# Reshaping a minibinder for a bacterial ABM domain

An arginine on one of the target's strands brings a long, positively charged side chain to a site that spans strands, loops and a helix. The target is a bacterial ABM domain-containing protein, and the design is a 94-residue minibinder. All structures here are modelled, and every verdict on binding is predicted from the modelled interface rather than measured.

Target: MEWIEIIRLRTQPDVEPLVVKWLKDLVHNIGGTPGLNEARIYTHSAVPGDVSLHILWNTVQDIHAESEIGLMAAETLKKYGILDHTVWLRKGNNGNDPRGQVTR

Starting design: NKLARRRAKKALMGLIFEAGLPVKLYEPDPDKKIKNFNDLVELHNFVLDIDPDKDPDGIDPKDIERAIEIIEEVMKGEDKEEALEALKILLSPN

Computed backbone of the complex, before any changes:
């Protein structure tokens, strides 16, 4: 099952380099995590101090919530600004098996 | 109702995040820009720490008054009204 986890952070511009450094270390340290295909860091092209982490997942189980890695990153980053933490499920080729689902 | 509080928390967190953009881009006074952004961070952290699955009966009324003050001073128009409504729901015991 493919899904993307996005953490967006709005910081002050002088904080951005610290956040980017921390995120680079995180991406390095999570290499090899089962189901993690990519982890990429972006800065906004127009808004100084805006940073995002995009984690592309491919997992066996259905996912309905933020990952443990995503939750830890968000918990750490909240002290630097305002967060938005979202999970997005891939639509299309895989959505035809209506077997029982885990709730919550 | 826990479901209503969960939805209200997510809506309010999103509204706080979106309010950060005009503060960063359109506030011409640099001291007010910093103050308003820091106030949004304070509001964000207050809302983030509320567990929507528990009754909100332990929340200090001064913190609620401060959160309302920030929403009213920093947010505008429909987003301000939506944030105040979401906060009411999030703080509702049922």
């Amino acid at each position: 099952m493919e899904w993307i986890e996005i953490i967006r952070l709005r910081t002050q511009p002088d904080v951005e380099p610290l956040v980017v450094k921390w995120l680079k270390d995180l991406v390095h340290n999570i290499g090899g995590t089962p189901g993690l295909n990519e982890a990429r860091i972006y800065t906004h092209s127009a808004v100084p101090g805006d940073v995002s982490l995009h984690i592309l997942w491919n997992t066996v189980q259905d996912i309905h919530a933020e990952s443990e890695i995503g939750l830890m990153a968000a918990e750490t980053l909240k002290k630097y600004g305002i967060l938005d933490h979202t999970v997005w499920l891939r639509k299309g080729n895989n959505g035809n098996d209506p077997r029982g689902q885990v709730t919550r | 109702n826990k479901l209503a509080r969960r939805r209200a928390k997510k809506a309010l967190m999103g509204l706080i995040f979106e309010a950060g953009l005009p503060v960063k881009l359109y506030e011409p006074d640099p001291d007010k820009k910093i103050k308003n952004f820091n106030d949004l961070v304070e509001l964000h952290n207050f809302v983030l720490d509320i567990d929507p699955d528990k009754d909100p009966d332990g929340i200090d009324p001064k913190d609620i008054e401060r959160a309302i003050e920030i929403i009213e001073e920093v947010m505008k128009g429909e987003d301000k009204e939506e944030a105040l409504e979401a906060l009411k729901i999030l703080l509702s015991p049922n």

Each mutant makes replacements in the running best, initially the starting design, and is compared with it.

## Phe17Met/Ile34Leu/Phe37Met

On the binder's first helix, Phe17 lies against target residues Arg8, Leu9, Arg10, Ile82, Leu83 and Asp84. On the second, Phe37 covers the target's Arg10, Thr11, Gln12 and Ile82, while Ile34 makes no lasting contact. With all three replaced, would predicted binding be poorer?

Yes, much poorer. No reliable complex emerges. Flexible methionines probably cannot match two broad rings.

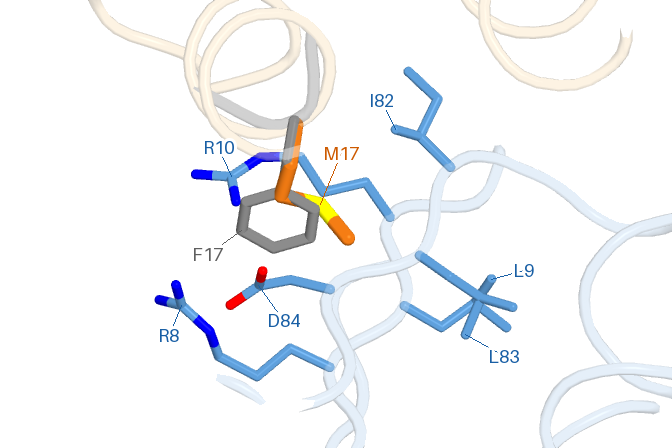
Phe17Met, laid onto the earlier pose near target Arg8, Arg10 and Ile82, with the old side chain gray, the new one orange and target residues blue. Dashes in these pictures mark polar contacts in a single prediction; the description keeps to bonds found in a majority of the models.

## Phe17Ile/Leu40Arg/Val41Ser

Across from Phe17, the second helix's Leu40 and Val41 touch the target's Ile82 and Gly81, respectively. Do these replacements make a better predicted binder?

No, a far worse one, with no dependable pose. Losing a ring while making two nonpolar contacts polar may leave Ile82 poorly covered.

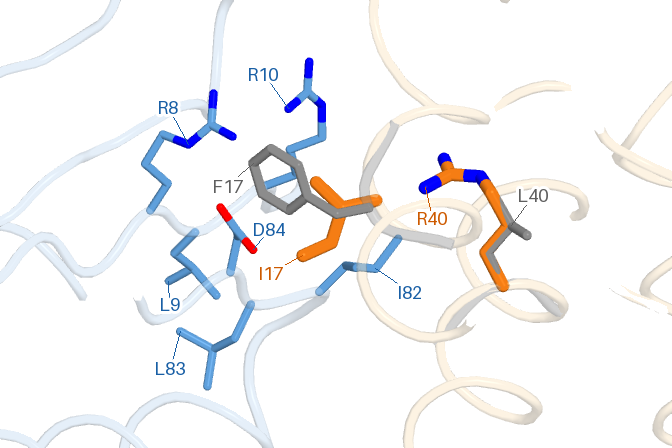
Phe17Ile and Leu40Arg, laid onto the earlier pose near target Arg10 and Ile82.

## Ile16Val/Phe17Tyr

Ile16, next to Phe17, only grazes the target's Ile82. Which way does predicted affinity move when Ile16 loses a carbon and Phe17 gains a hydroxyl?

Sharply downward. The binder's placement becomes uncertain, so contacts cannot show which small change matters.

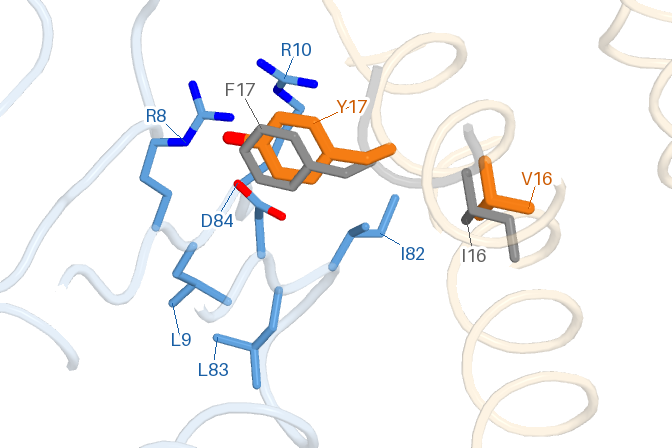
Ile16Val and Phe17Tyr, with target Arg8, Arg10 and Ile82.

## Leu48Phe/Met75Ile

Leu48, on the second helix, rests on the target's Lys78; Met75 sits in a loop without lasting target contact. Would you expect these replacements to loosen the modelled hold?

No, they tighten it, and this becomes the running best. Phe48 reaches the target's Ala74, Glu75, Lys78 and Leu83, while Ile75 stays off the interface. The ring's wider footprint is the likely reason, though it is not tested alone.

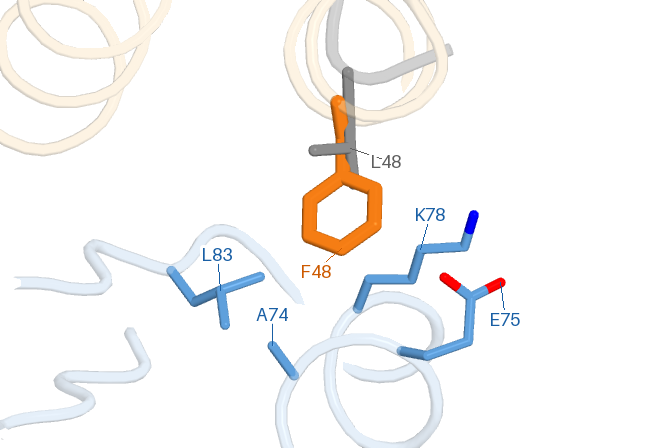
Leu48Phe, with target Ala74, Glu75, Lys78 and Leu83.

## Phe17Asp/Val41His/His44Gln

Phe17 now also has a backbone hydrogen bond to the target's Arg10. Val41 touches target Gly81 and Ile82; His44 lies against target Lys78, Ile82 and Leu83, hydrogen-bonding to Leu83's backbone. How would these replacements change predicted engagement?

They weaken it greatly, leaving no trustworthy pose. Aspartate could pair with arginine, but that probably cannot repay the lost nonpolar packing.

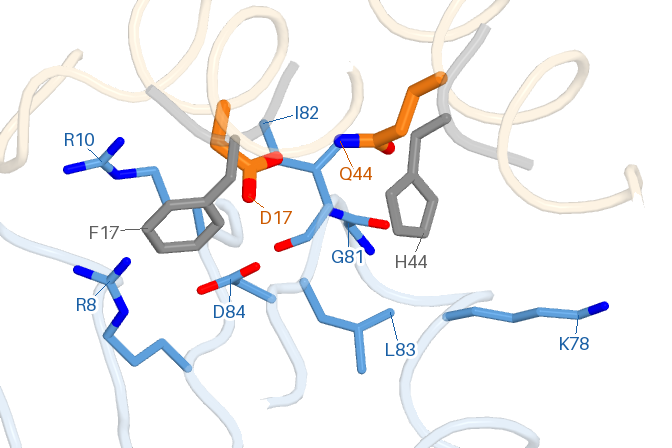
Phe17Asp and His44Gln, laid onto the earlier pose near target Arg10, Lys78 and Leu83.

## Phe17Met/Leu21Met/Phe37Pro

Phe17, Leu21 and Phe37 all meet the target's Arg10, and Leu21, on the first helix, also touches target Val47. Is this mutant predicted to bind more poorly than the running best?

Yes, far more poorly, without a settled pose. Both rings beside Arg10 are gone, and proline may distort the second helix.

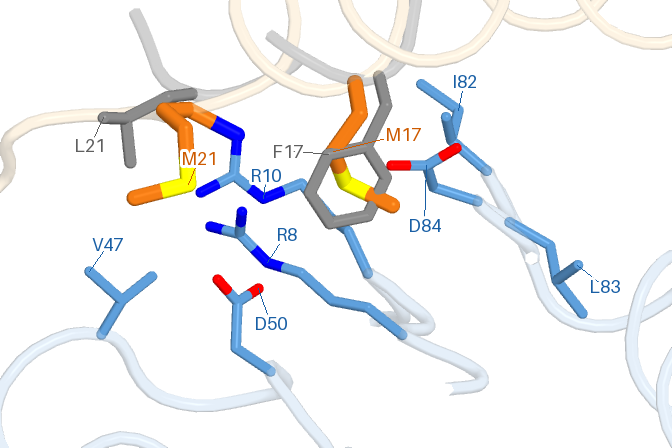
Phe17Met and Leu21Met, with target Arg10, Val47 and Ile82.

## Lys10Glu/Ile16Val/Phe17Met

The first helix's Lys10 forms a salt bridge with the target's Glu66, while Ile16 and Phe17 meet target Ile82. Suppose all three are replaced: would the predicted binder be poorer?

Yes, by a wide margin, and its position is unresolved. Repulsion from Glu66 could compound the loss of the ring.

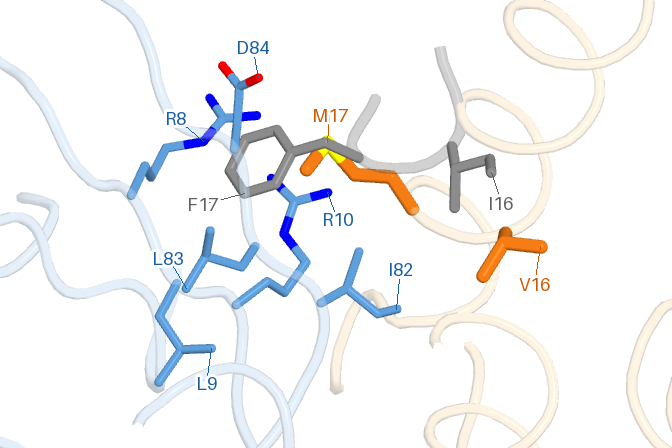
Ile16Val and Phe17Met, with target Arg8, Arg10 and Ile82.

## Phe17Tyr/Glu18Ala/Asp49Asn

Phe17's neighbour Glu18 forms a salt bridge with the target's Arg8, and the second helix's Asp49 forms one with target Lys78. Do these replacements improve predicted binding?

No, they worsen it. Tyr17 keeps most of the ring's contacts but loses target Leu83. Ala18 merely brushes target Arg10, and Asn49 hydrogen-bonds to Lys78. Tyrosine can evidently fit, and the two lost charge pairs may share the blame.

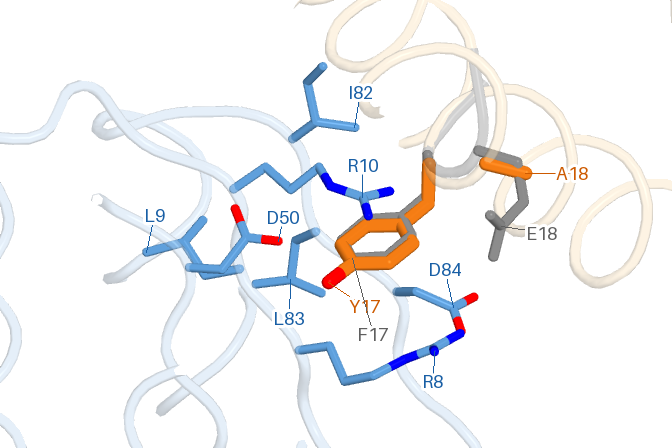
Phe17Tyr and Glu18Ala, with target Arg8, Arg10 and Asp84.

## Phe17Leu/Leu21Glu

Phe17 and Leu21 both rest on the target's Arg10, with Leu21 extending to target Val47. Where does predicted affinity go with these replacements?

Steeply downward, with no convincing complex. Leucine offers less surface than phenylalanine, and glutamate probably suits Val47 poorly.

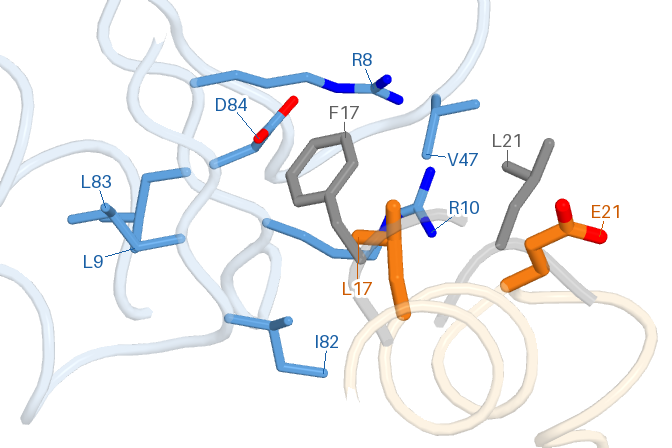
Phe17Leu and Leu21Glu, with target Arg10, Val47 and Ile82.

## Lys10Pro

The binder's Lys10 pairs with the target's Glu66. Would you expect proline here to loosen the modelled hold?

Yes, it loosens. Pro10 makes no lasting contact, and the binder's Lys24 stops packing against target Arg10. Both the missing salt bridge and a disturbed helix could contribute.

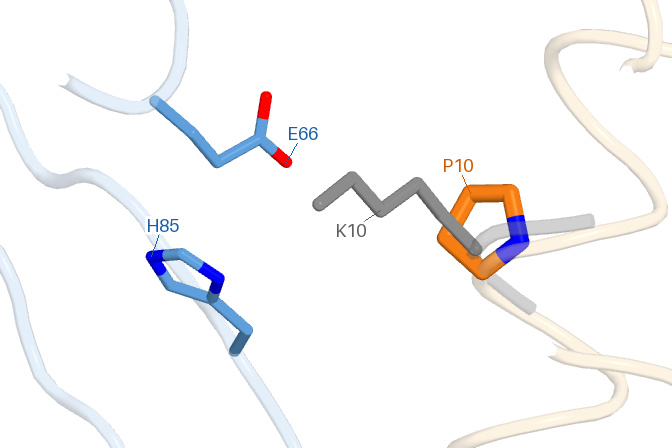
Lys10Pro, with target Glu66 and His85.

## Phe17Leu/Leu21Phe/Phe48Met

Phe17 and Leu21 meet the target's Arg10, while Phe48 covers the target's helix around Lys78. How would these replacements change predicted engagement?

They weaken it severely, and no pose is credible. A ring at position 21 apparently cannot make up for those removed at 17 and 48.

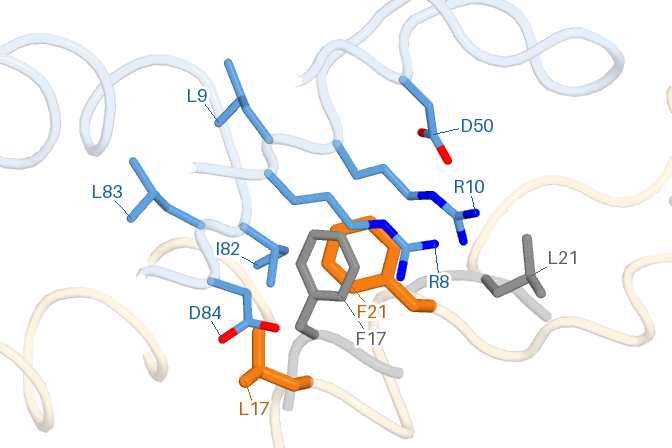
Phe17Leu and Leu21Phe, with target Arg8, Arg10 and Ile82.

## Ile16Thr/Phe17Arg/His44Trp

Ile16, Phe17 and His44 all touch the target's Ile82, Ile16 only faintly. Is this mutant a poorer predicted binder than the running best?

Yes, a much poorer one that cannot be placed reliably. Arg17 would face the target's two like-charged arginines, and tryptophan may crowd the backbone that His44 bonds to.

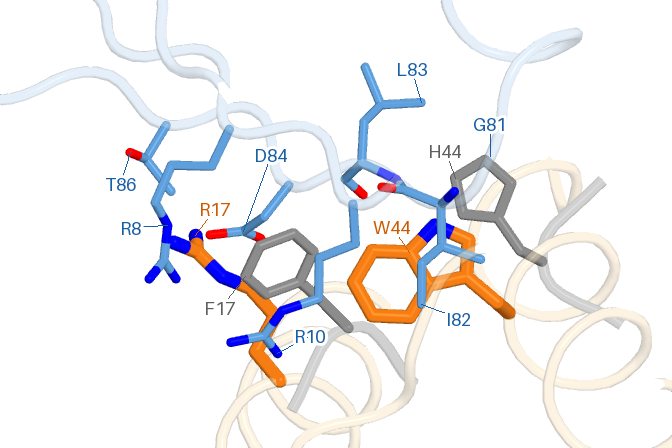
Phe17Arg and His44Trp, laid onto the earlier pose near target Arg8, Arg10 and Leu83.

## Phe17Tyr/Leu40Trp/Asp49Gln

Phe17 packs against the target's Ile82, Leu40 now just skims it, and Asp49 pairs with target Lys78. With these replaced, would predicted binding be poorer?

Yes, far poorer, with no clear pose. Since Tyr17 fits in an earlier mutant that also neutralizes Asp49, bulky Trp40 is a reasonable suspect.

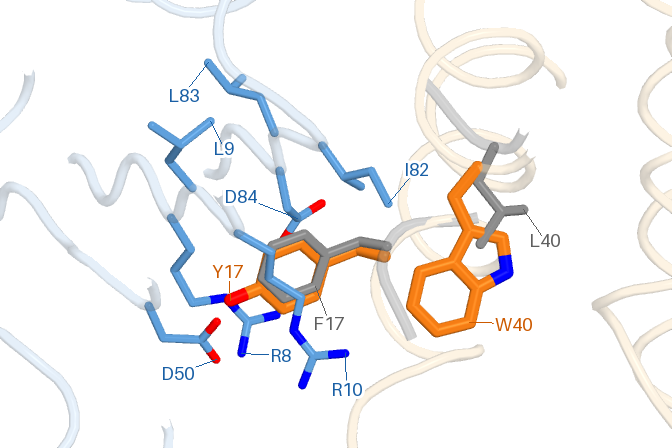
Phe17Tyr and Leu40Trp, with target Arg10, Ile82 and Leu83.

## Ile16Met

Ile16 has only its light contact with the target's Ile82. Does methionine make a better predicted binder?

No, a far worse one, lacking a reliable pose. So faint a contact does not explain this; isoleucine's particular shape may support the binder's own packing.

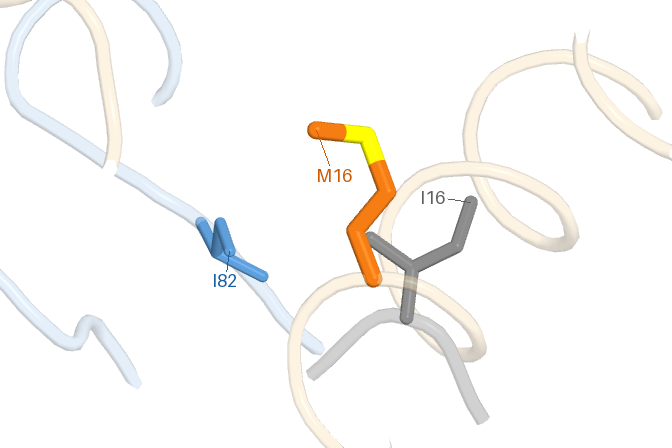
Ile16Met, with target Ile82.

## Asp31Glu/Ile34Lys/Asn36Asp

These three residues lie early in the second helix, none in lasting contact with the target. Which way does predicted affinity move?

Upward, and the mutant becomes the running best. The new residues make no lasting contacts either, so the interface offers no explanation. Charged side chains may suit this stretch of the binder better.

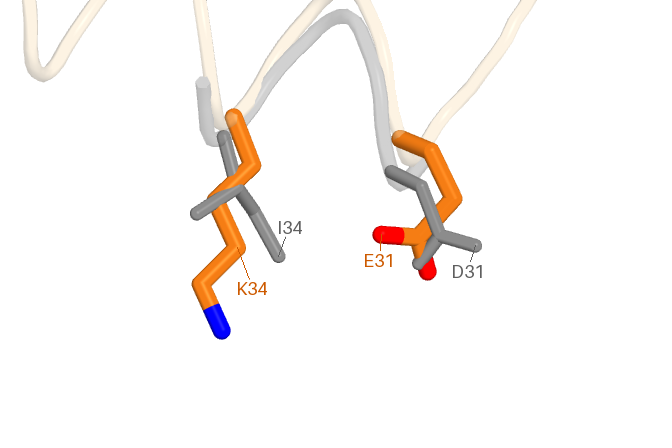
Asp31Glu and Ile34Lys, with no target residue near enough to draw.

## Lys10Tyr/Leu21Trp

Lys10 pairs with the target's Glu66, and Leu21 touches target Arg10 and Val47. Would you expect two aromatic replacements to loosen the modelled hold?

Yes, greatly. Tyr10 hydrogen-bonds to Glu66, Trp21 keeps only Val47, and the binder's Lys24 no longer packs against Arg10. The lost charge pair and thinner cover on Arg10 may both matter.

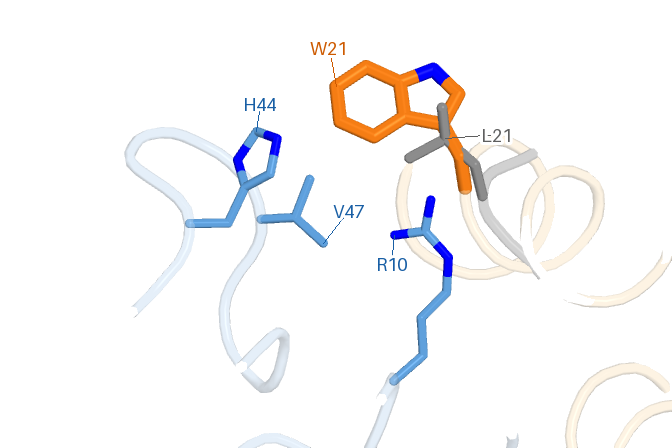
Leu21Trp, with target Arg10, His44 and Val47.

## Pro22Lys

Pro22 sits in the first helix without lasting target contact. How would lysine change predicted engagement?

It strengthens it, giving a new running best. Lys22 stays off the target, but the binder's Ile16 and Leu40 now pack against target Ile82, and its Asn38 hydrogen-bonds to target Gln12. Meanwhile, Phe17 loses target Leu9, Glu18 its salt bridge to Arg8, and Lys24 its packing on Arg10. Removing proline may let the helix settle differently.

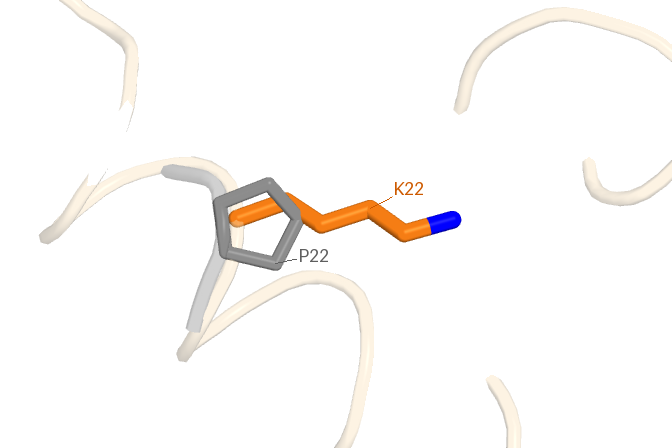
Pro22Lys, with no target residue near enough to draw.

## Leu21Glu/Lys24Tyr/His44Thr

Leu21 touches the target's Arg10 and Val47. Lys24 pairs with target Asp50 and hydrogen-bonds to the backbone of target Thr11 and Pro48, while His44 bonds to that of target Gly81 and Leu83. Is this mutant a poorer predicted binder than the running best?

Yes, far poorer. Glu21 keeps only Arg10, Tyr24 lies against Val47 and Pro48, and Thr44 touches Ile82 and Leu83. Phe17 regains target Leu9 and Glu18 its salt bridge, but the contacts with target Gln12 and Ile16's packing disappear. Losing the polar anchors at 24 and 44 probably outweighs those recoveries.

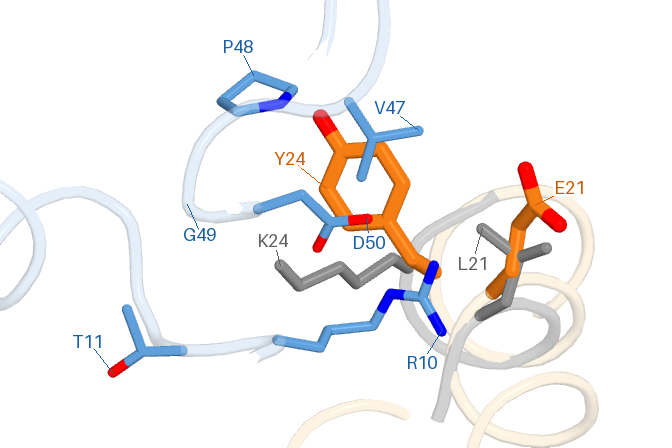
Leu21Glu and Lys24Tyr, with target Arg10, Val47, Pro48 and Asp50.

## What the target wants

The overall best carries Pro22Lys/Asp31Glu/Ile34Lys/Asn36Asp/Leu48Phe/Met75Ile. It is predicted to bind far better than the start, with a confidently modelled interface.

Final design: NKLARRRAKKALMGLIFEAGLKVKLYEPDPEKKKKDFNDLVELHNFVFDIDPDKDPDGIDPKDIERAIEIIEEVIKGEDKEEALEALKILLSPN

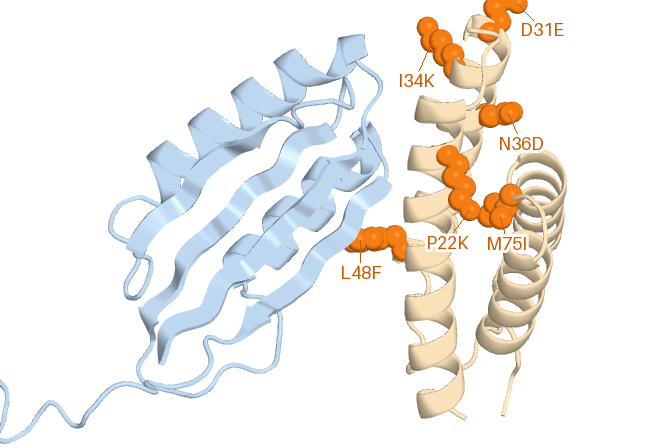
The final complex, with the target pale blue, the binder pale orange and side chains differing from the start as orange spheres.

The predictions favor nonpolar cover over the target's Arg10 and Ile82: rings at binder positions 17 and 37, supported by aliphatic Ile16, Leu21, Leu40 and Val41. Every mutant replacing Phe17 fares worse, although none changes it alone. Another ring at 48 appears to suit the target's helix around Lys78.

Around this packing, they favor Lys24 for the target's Asp50 and nearby backbone, His44 for the backbone of target Gly81 and Leu83, Asn38 for target Gln12, and an acid at 49 for target Lys78, despite nearby Glu75. Away from the interface, they favor lysine at 22 and the charged trio at 31, 34 and 36.

They disfavor proline at 10 or 22 and methionine at 16, each compared in isolation. Combined replacements also caution against charge at 17, tryptophan at 21, 40 or 44, and giving up the polar anchors.